The target is a PTS EIIA type-2 domain-containing protein from Streptomyces.

Target sequence: MLSGYLTEETVSVRLGAGDKEGAIHEMARLLARSGKVADVDELVATALRREEQGTTGLGEEIAIPHAKTDAVTAPVVGFARSAEGIEWGSLDGTRAKLVFMIAVPEAAAGDEHLRILALLSRKLMDTGFRERLTAAADESAVLGVLREVG

Starting binder: EAERERRRERAVRAALRFARENFGLEEGASAEEAAARMRRSRAGLGRDDGFIFAYFPGDASLLVQPDDDDDDDDFAVVLDIEDDRLRVREIDLR

Predicted starting complex, target first:
Amino acid sequence: MLSGYLTEETVSVRLGAGDKEGAIHEMARLLARSGKVADVDELVATALRREEQGTTGLGEEIAIPHAKTDAVTAPVVGFARSAEGIEWGSLDGTRAKLVFMIAVPEAAAGDEHLRILALLSRKLMDTGFRERLTAAADESAVLGVLREVG
Amino acid sequence: EAERERRRERAVRAALRFARENFGLEEGASAEEAAARMRRSRAGLGRDDGFIFAYFPGDASLLVQPDDDDDDDDFAVVLDIEDDRLRVREIDLR
Repeated sequence: MLSGYLTEETVSVRLGAGDKEGAIHEMARLLARSGKVADVDELVATALRREEQGTTGLGEEIAIPHAKTDAVTAPVVGFARSAEGIEWGSLDGTRAKLVFMIAVPEAAAGDEHLRILALLSRKLMDTGFRERLTAAADESAVLGVLREVG
Repeated sequence: EAERERRRERAVRAALRFARENFGLEEGASAEEAAARMRRSRAGLGRDDGFIFAYFPGDASLLVQPDDDDDDDDFAVVLDIEDDRLRVREIDLR
């Protein structure tokens, strides 16, 4: 289920950005590799506006920036890992090292992003899952770990 | 079937308890008041009383789902704002 929203193209083991805004730009470009992003600049703008409403940093080195926008033509999820972590304003003070971006069209059923968040949240509670994402050697290995999420 | 409905009812009760304890929400709060309290709260991911809770303040949405390895990820309960009311509803994850 979750793995249906990601491909090797929307996964990166090396998030290069040094701050949250740069990371959101980089994640949007990563999602664009799917062919499902009609307007990268609008996707970025929407995600940044959402971030202004309250951090998407969950703590425990996790962030899930997200946007509901017709700048994407179908639901798409990306994942990137940052070795040094990115300041995300998370309550527990941890930097985000595991970053997922979720984008869904406004025209999609109103619950699509909530469904993706629920599925992802369940797996992220599993410490073993997070450890395997951290340890994965390349994008193919990351996708293998993500396929274990329904 | 009856077991699935009981699980949903427990999840609904868990969501309402979480909202009372963490957002200060009471029965009858207006949607505007509820949204303001939720937006001032902290984002978080946690586990309590057999449920997984995920909250994003900018969305004014709380997700609650059973922490059960055998349930095939078949539903979550959402507490959010709709039509000027705090709403608790189910979404299908299958």

All structures and binding effects here are computed estimates that experiments would have to confirm.

## Arg42 and Arg89

Is a binder variant with R42K and R89P predicted to hold the target more tightly or more loosely than our reference, the starting design? More loosely, so the reference stays.

In a binder loop, Lys42 rests against the target's Leu91 just as arginine does. Pro89, however, gives up a salt bridge to the target's Asp111. Proline also lacks the backbone NH that strands use for pairing, so it is the likelier culprit.

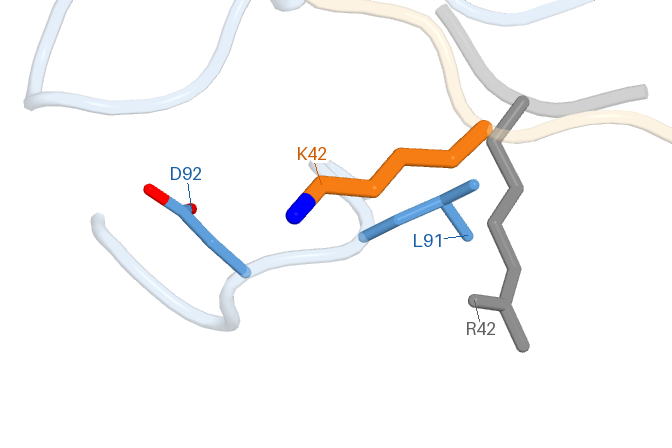
R42K near the target's Leu91 and Asp92, with the old side chain gray, the new one orange and target residues blue. Dashes in these pictures mark polar contacts in a single prediction; a bond that most other predictions lack is treated as absent in the text.

## Ala43 and Gln65

With A43P and Q65Y, is predicted binding tightened or loosened? Seemingly neither, and neither swap is kept.

The binder's Pro43 settles against the target's Thr55, which alanine only grazes. Tyr65 still covers the target's Ala118 and Arg122 but lacks glutamine's hydrogen bond to the Ala118 backbone. The binder's Leu45 and Leu63 also lose some contact, so gains and losses may cancel.

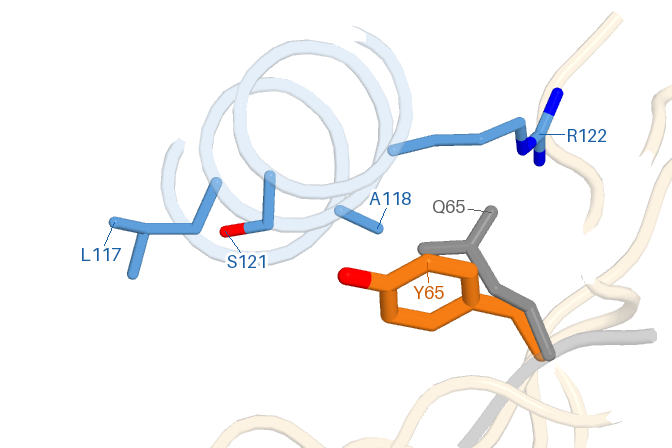
Q65Y beside the target's Leu117, Ala118, Ser121 and Arg122.

## Arg47 and Ile91

What do R47Q and I91Y do to computed affinity? They reduce it.

The binder's Arg47 lies against the target's Met125, which the shorter glutamine hardly reaches. Tyr91 keeps isoleucine's contacts with the target's Asp111 and Leu114, but the binder's Leu63 leaves Leu114 and its Arg89 loses the salt bridge. Perhaps the ring crowds its neighbors.

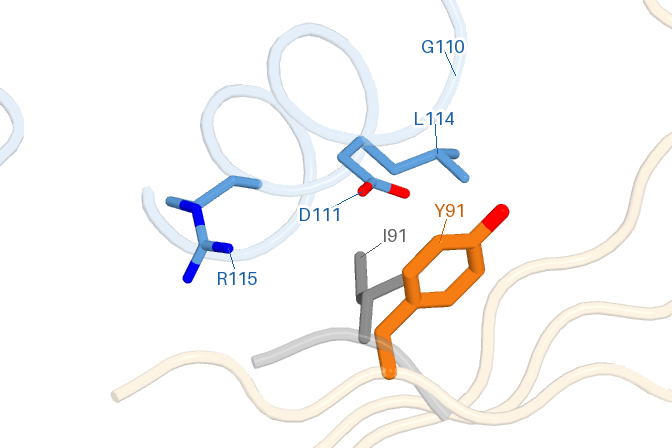
I91Y with the target's Gly110, Asp111, Leu114 and Arg115.

## Ala54 and Asp59

Do A54H and D59N leave the target more firmly bound in the model? No, less firmly.

The binder's His54 reaches the target's Leu58 and hydrogen-bonds to its Ser121, which sounds promising. But in a binder loop, Asp59 forms a salt bridge with the target's Arg50, whereas neutral Asn59 offers only hydrogen bonds to Arg50 and His66. The lost charge may outweigh the new contacts.

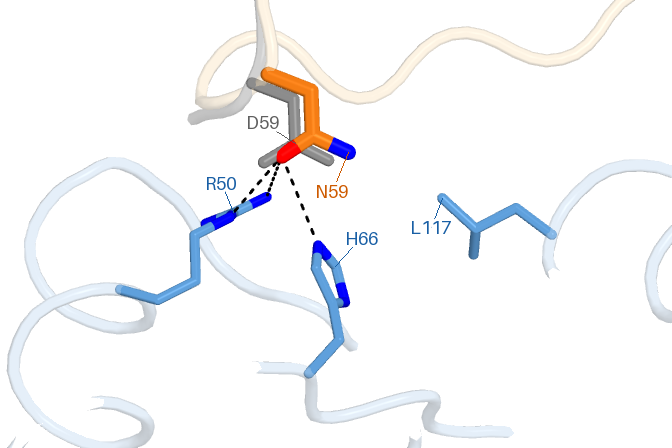
D59N with the target's Arg50, His66 and Leu117.

## Arg47 and Gln65

How should we rate R47W with Q65D: better binder, worse binder or equivalent? A worse binder, by prediction.

The binder's Trp47 maintains contact with the target's Met125, but Asp65 falls away from the target's Ala118 and Arg122. A negative charge near arginine is tempting, yet aspartate is probably too short and polar to cover this stretch of helix. The binder's Ile52 loses Arg122 as well.

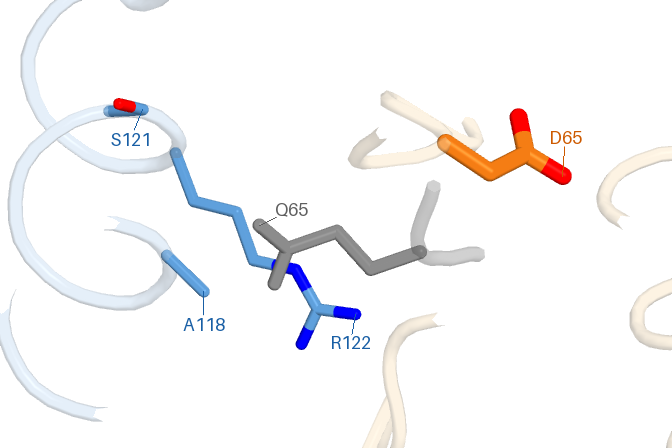
Q65D near the target's Ala118, Ser121 and Arg122.

## Arg47 and Ile52

Should we expect tighter or looser binding from R47D and I52E? Far looser, unfortunately.

On adjacent binder strands, Arg47 and Ile52 both cover the target's Met125. Asp47 abandons it, while Glu52 holds on but loses the target's Arg122. The binder's Leu45 also slips off the target's Ser121 and Leu124. Carboxylates prefer water, so they plausibly make a poor cover for this greasy patch.

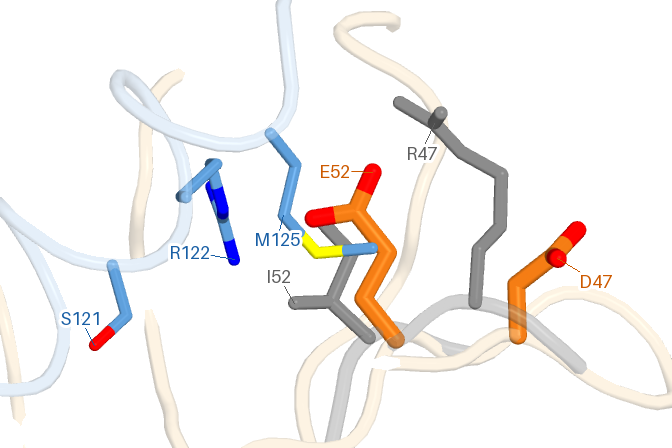
I52E and R47D by the target's Ser121, Arg122 and Met125.

## Ile52 and Leu93

Do I52W and L93F tighten or loosen the modelled binding? They loosen it, by the look of it.

Both swaps stay hydrophobic, yet both reach less of the target. The binder's Trp52 keeps the target's Met125 without Arg122, and Phe93, near the binder's end, keeps the target's Arg115 and Ala118 without Leu119. The binder's Leu45 and Arg47 lose contacts too, suggesting that large, flat rings fit less well here than branched chains.

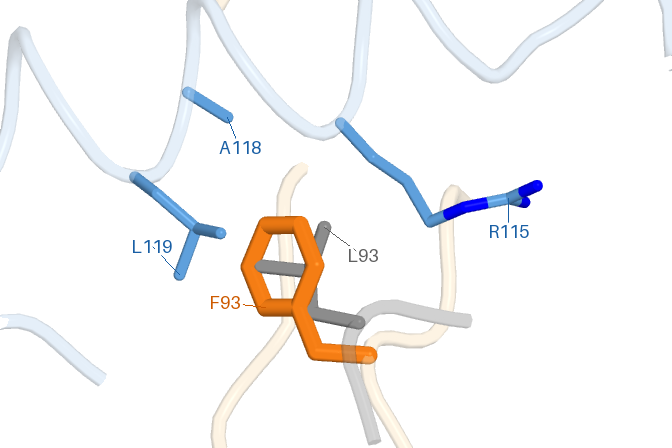
L93F against the target's Arg115, Ala118 and Leu119.

## Phe56 and Ile91

What happens to predicted affinity with F56N and I91K? It drops sharply.

From a binder loop, Phe56 nestles among the target's Thr56, Leu58, Ile64, His66 and Leu117. Small, polar asparagine only skims that site. The binder's Lys91 gains a salt bridge to the target's Asp111, but leaves Leu114, and the binder's Arg89 loses its own bridge. One ion pair thus replaces another while hydrophobic contact disappears, which probably explains the drop.

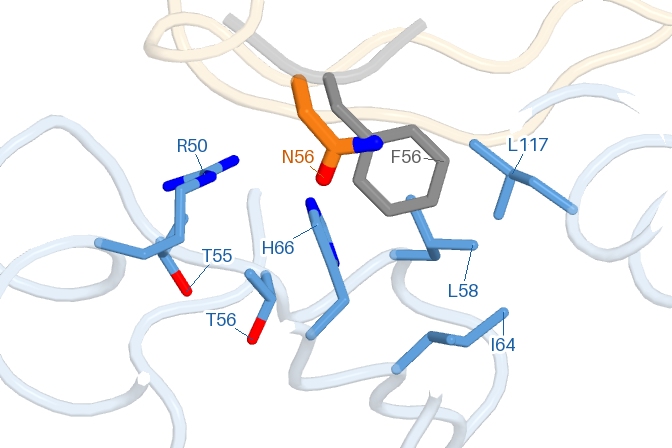
F56N among the target's Arg50, Thr55, Thr56, Leu58, Ile64, His66 and Leu117.

## Arg47 and Pro57

Is the target expected to be held more firmly with R47M and P57Y? No, less firmly.

The binder's Met47 preserves contact with the target's Met125, and Tyr57 reaches the target's Gln53 and Gly54, where proline only brushes Thr55. The binder's Leu45 loses the target's Leu124, but that also happens with A43P and Q65Y at no net cost. The contacts offer no clear explanation.

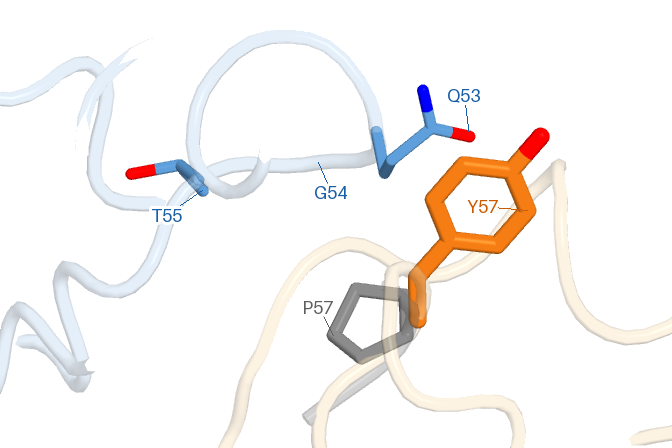
P57Y beside the target's Gln53, Gly54 and Thr55.

## Ala43 and Gln65 again

Do A43S and Q65M make a better, worse or equivalent binder? A better one, the prediction says, and this variant becomes the reference.

Serine's hydroxyl gives binder position 43 a hydrogen bond to the backbone of the target's Gly57. Met65 trades away glutamine's hydrogen bond but lays a flexible, nonpolar chain across the target's Ala118 and Arg122. Either swap could supply the gain, which comes even though the binder's Asp92 loses a backbone hydrogen bond to the target's Arg115.

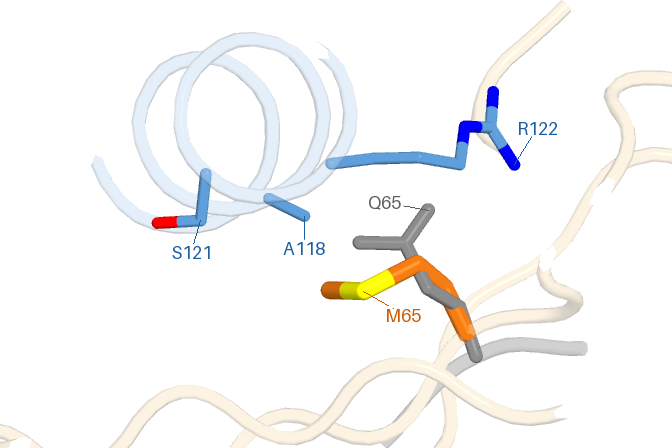
Q65M with the target's Ala118, Ser121 and Arg122.

## Ile52 and Asp69

Is the variant with I52D and D69W predicted to bind more tightly or more loosely than the new reference? More loosely.

The binder's Trp69 leans on the target's Arg122 from a loop, but Asp52 loses that residue and retains only the target's Met125. The backbone hydrogen bond from the binder's Pro66 to Arg122 also goes. As with glutamate, an acid seems a poor substitute for Ile52.

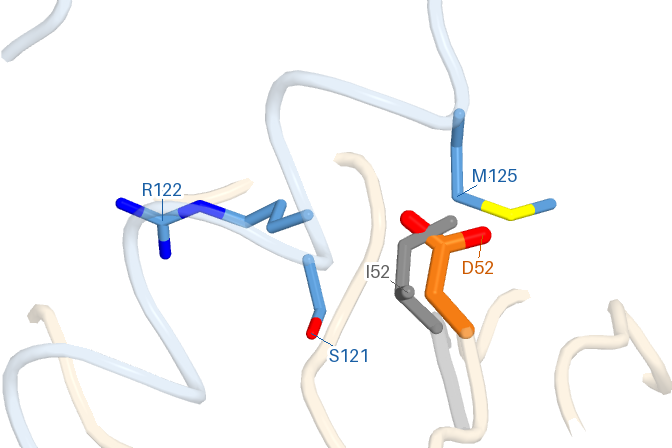
I52D near the target's Ser121, Arg122 and Met125.

## Ser43 and Leu93

With S43K and L93Y, is computed binding tightened or loosened? Loosened, it appears.

The binder's Tyr93 keeps leucine's contacts and adds a hydrogen bond to the target's Arg122. Lys43, though, forfeits the bond to the target's Gly57, while the binder's Arg42 and Leu45 lose the target's Leu91 and Ser121, respectively. A long, charged side chain may unsettle this loop, although tyrosine cannot be cleared.

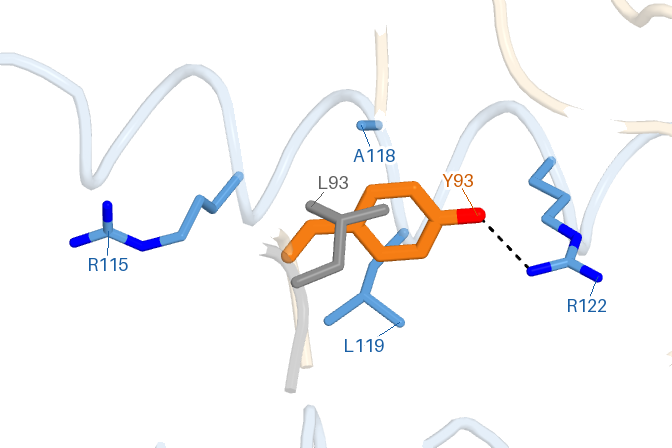
L93Y with the target's Arg115, Ala118, Leu119 and Arg122.

## Arg42 and Leu63

What is the expected effect of R42K and L63H on affinity? They lower it.

Lys42 again preserves the binder's contact with the target's Leu91. Leu63, on a binder strand, faces the target's helix at Leu114, Leu117 and Ala118. The more polar histidine misses Leu114, and the binder's Pro66 loses its hydrogen bond. Histidine looks responsible, though lysine is never tested alone.

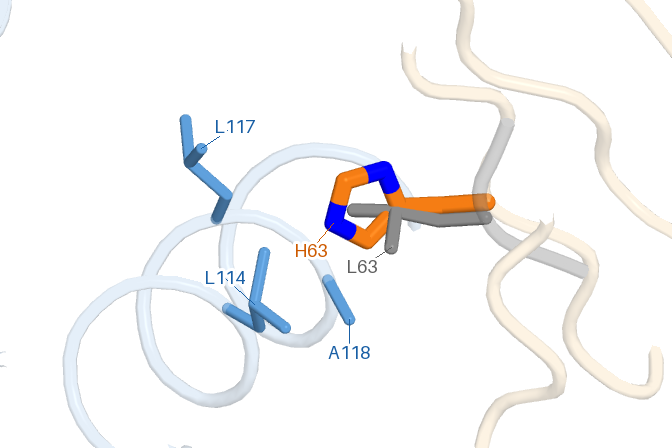
L63H facing the target's Leu114, Leu117 and Ala118.

## Phe56 and Leu63

Do F56Y and L63K give a firmer predicted grip than the reference has? No, a weaker one.

The binder's Tyr56 hydrogen-bonds to the target's Ser121 but loses Ile64 and His66, as though its hydroxyl shifts the ring. Lys63 retains leucine's contacts while bringing a charge to a nonpolar surface. Either could cost more than is gained from a new backbone hydrogen bond between the binder's Pro57 and the target's Arg50.

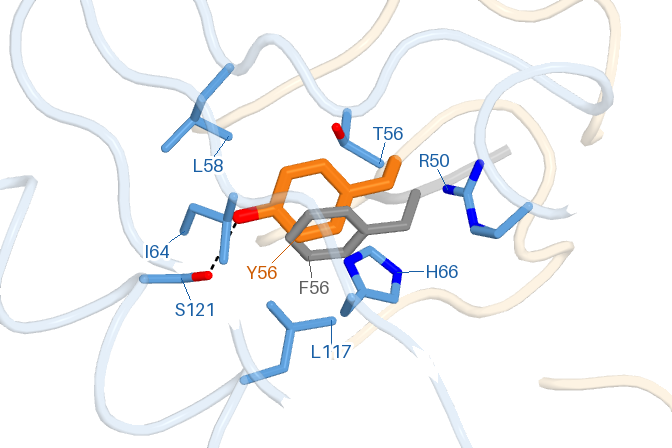
F56Y among the target's Arg50, Thr56, Leu58, Ile64, His66, Leu117 and Ser121.

## Ser43 and Leu63

Where do S43V and L63M leave us: better, worse or equivalent? Equivalent in the model, so the reference stands.

The binder's Met63 covers the target's Leu114, Leu117 and Ala118 as leucine does, and is similarly nonpolar. Val43 cannot hydrogen-bond to the target's Gly57 as serine does. That bond therefore seems dispensable, unless methionine is making up for it.

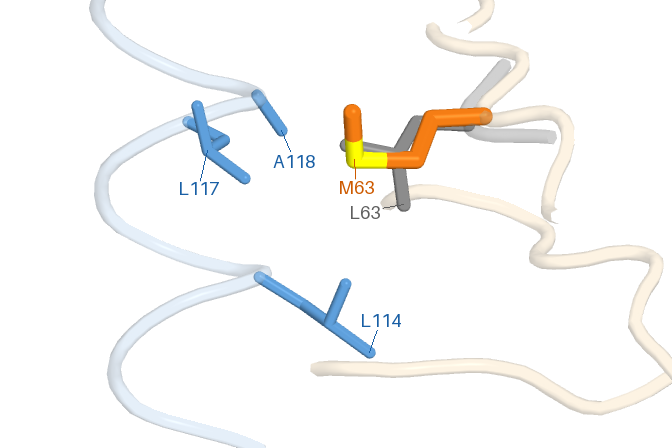
L63M facing the target's Leu114, Leu117 and Ala118.

## Gly44 and Ser61

Should G44H and S61E make binding tighter or looser? Tighter, by prediction, and both swaps enter the reference.

The binder's His44, like glycine, scarcely meets the target's Leu58. In a binder loop, Ser61 makes no lasting contact, but the longer, negative Glu61 forms a salt bridge with the target's Lys68. That pairing, added with no contact lost, is the likelier source of the gain, though histidine may contribute.

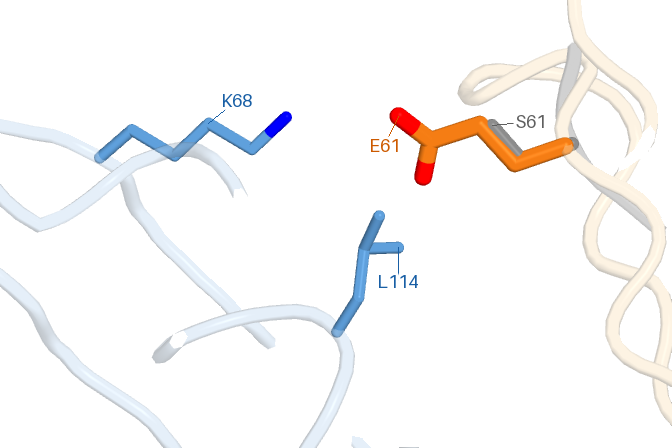
S61E with the target's Lys68 and Leu114.

## Leu63 and Asp67

With L63R and D67S, does the modelled binding tighten or loosen? It loosens, by the look of it.

Binder position 67 only grazes the target's Arg122 either way. Arg63 still touches the target's Leu114, Leu117 and Ala118, so the contacts alone do not explain the loss. As with lysine, the likely cost is holding a charge against hydrophobic residues.

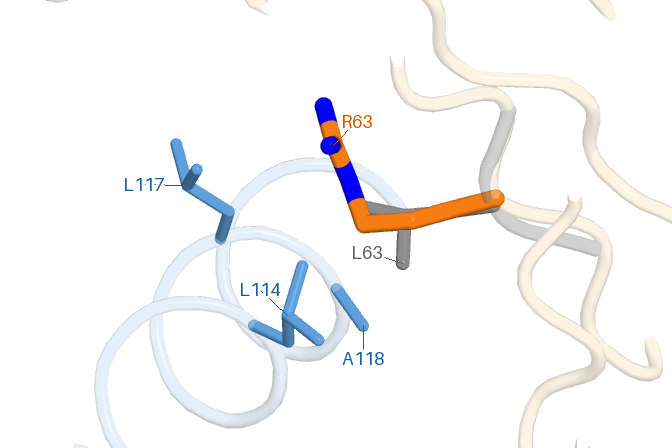
L63R facing the target's Leu114, Leu117 and Ala118.

## Glu1 and Asp48

What do E1M and D48R do to predicted affinity? They leave it about the same, and neither is kept.

Neither binder position holds a steady contact with the target, before or after. A backbone hydrogen bond appears between the binder's Asp68 and the target's Arg122, without evident benefit.

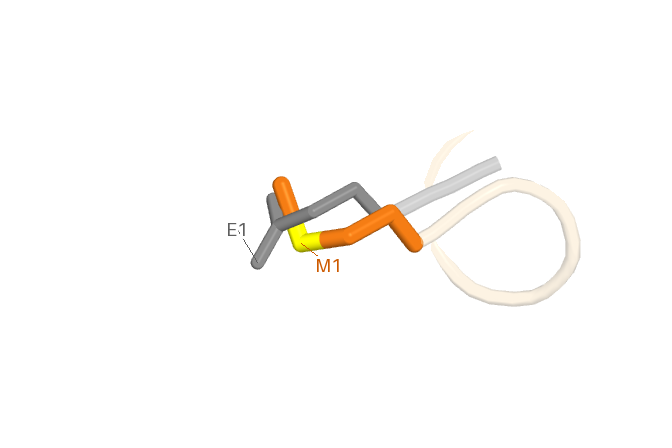
E1M, with no target residue close enough to be drawn.

## What the target asks of a binder

Which design comes out best overall? The one carrying A43S, G44H, S61E and Q65M, which is predicted to bind better than the start, with a confidently modelled interface.

Final binder: EAERERRRERAVRAALRFARENFGLEEGASAEEAAARMRRSRSHLGRDDGFIFAYFPGDAELLVMPDDDDDDDDFAVVLDIEDDRLRVREIDLR

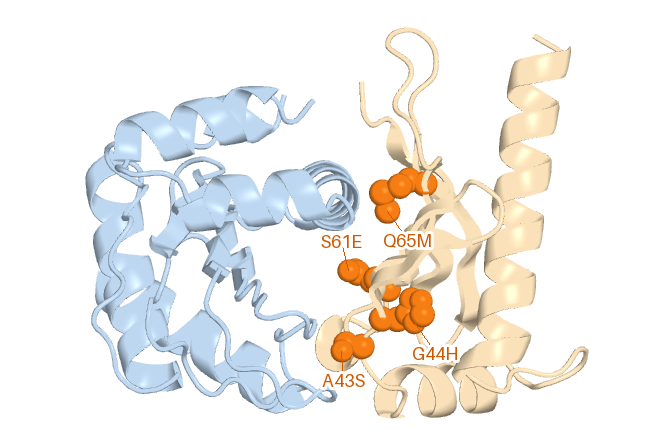
The whole final complex, with the target pale blue, the binder pale orange and side chains that differ from the start as orange spheres.

The predictions favor a nonpolar cover for the target's helix from Leu114 to Met125. On the binder, that means leucine or methionine at 63, methionine at 65, and the branched Leu45, Ile52, Ile91 and Leu93. Phe56 fills the site by the target's Leu58, Ile64 and His66. Arg47 is worth keeping against the target's Met125, since every variant replacing it fares worse.

Around this core, the predictions favor matched charges: the binder's Asp59, Glu61, Asp74 and Arg89 pair with the target's Arg50, Lys68, Arg122 and Asp111, respectively. Serine suits binder position 43, though its hydrogen bond appears optional.

What should a binder avoid? The predictions argue against acids at 47, 52 and 65, polar or charged side chains at 56 and 63, bulky rings at 52, 91 and 93, and losing the charge at 59 or 89. Because every swap is tested with a partner, these preferences remain inferences about the individual positions.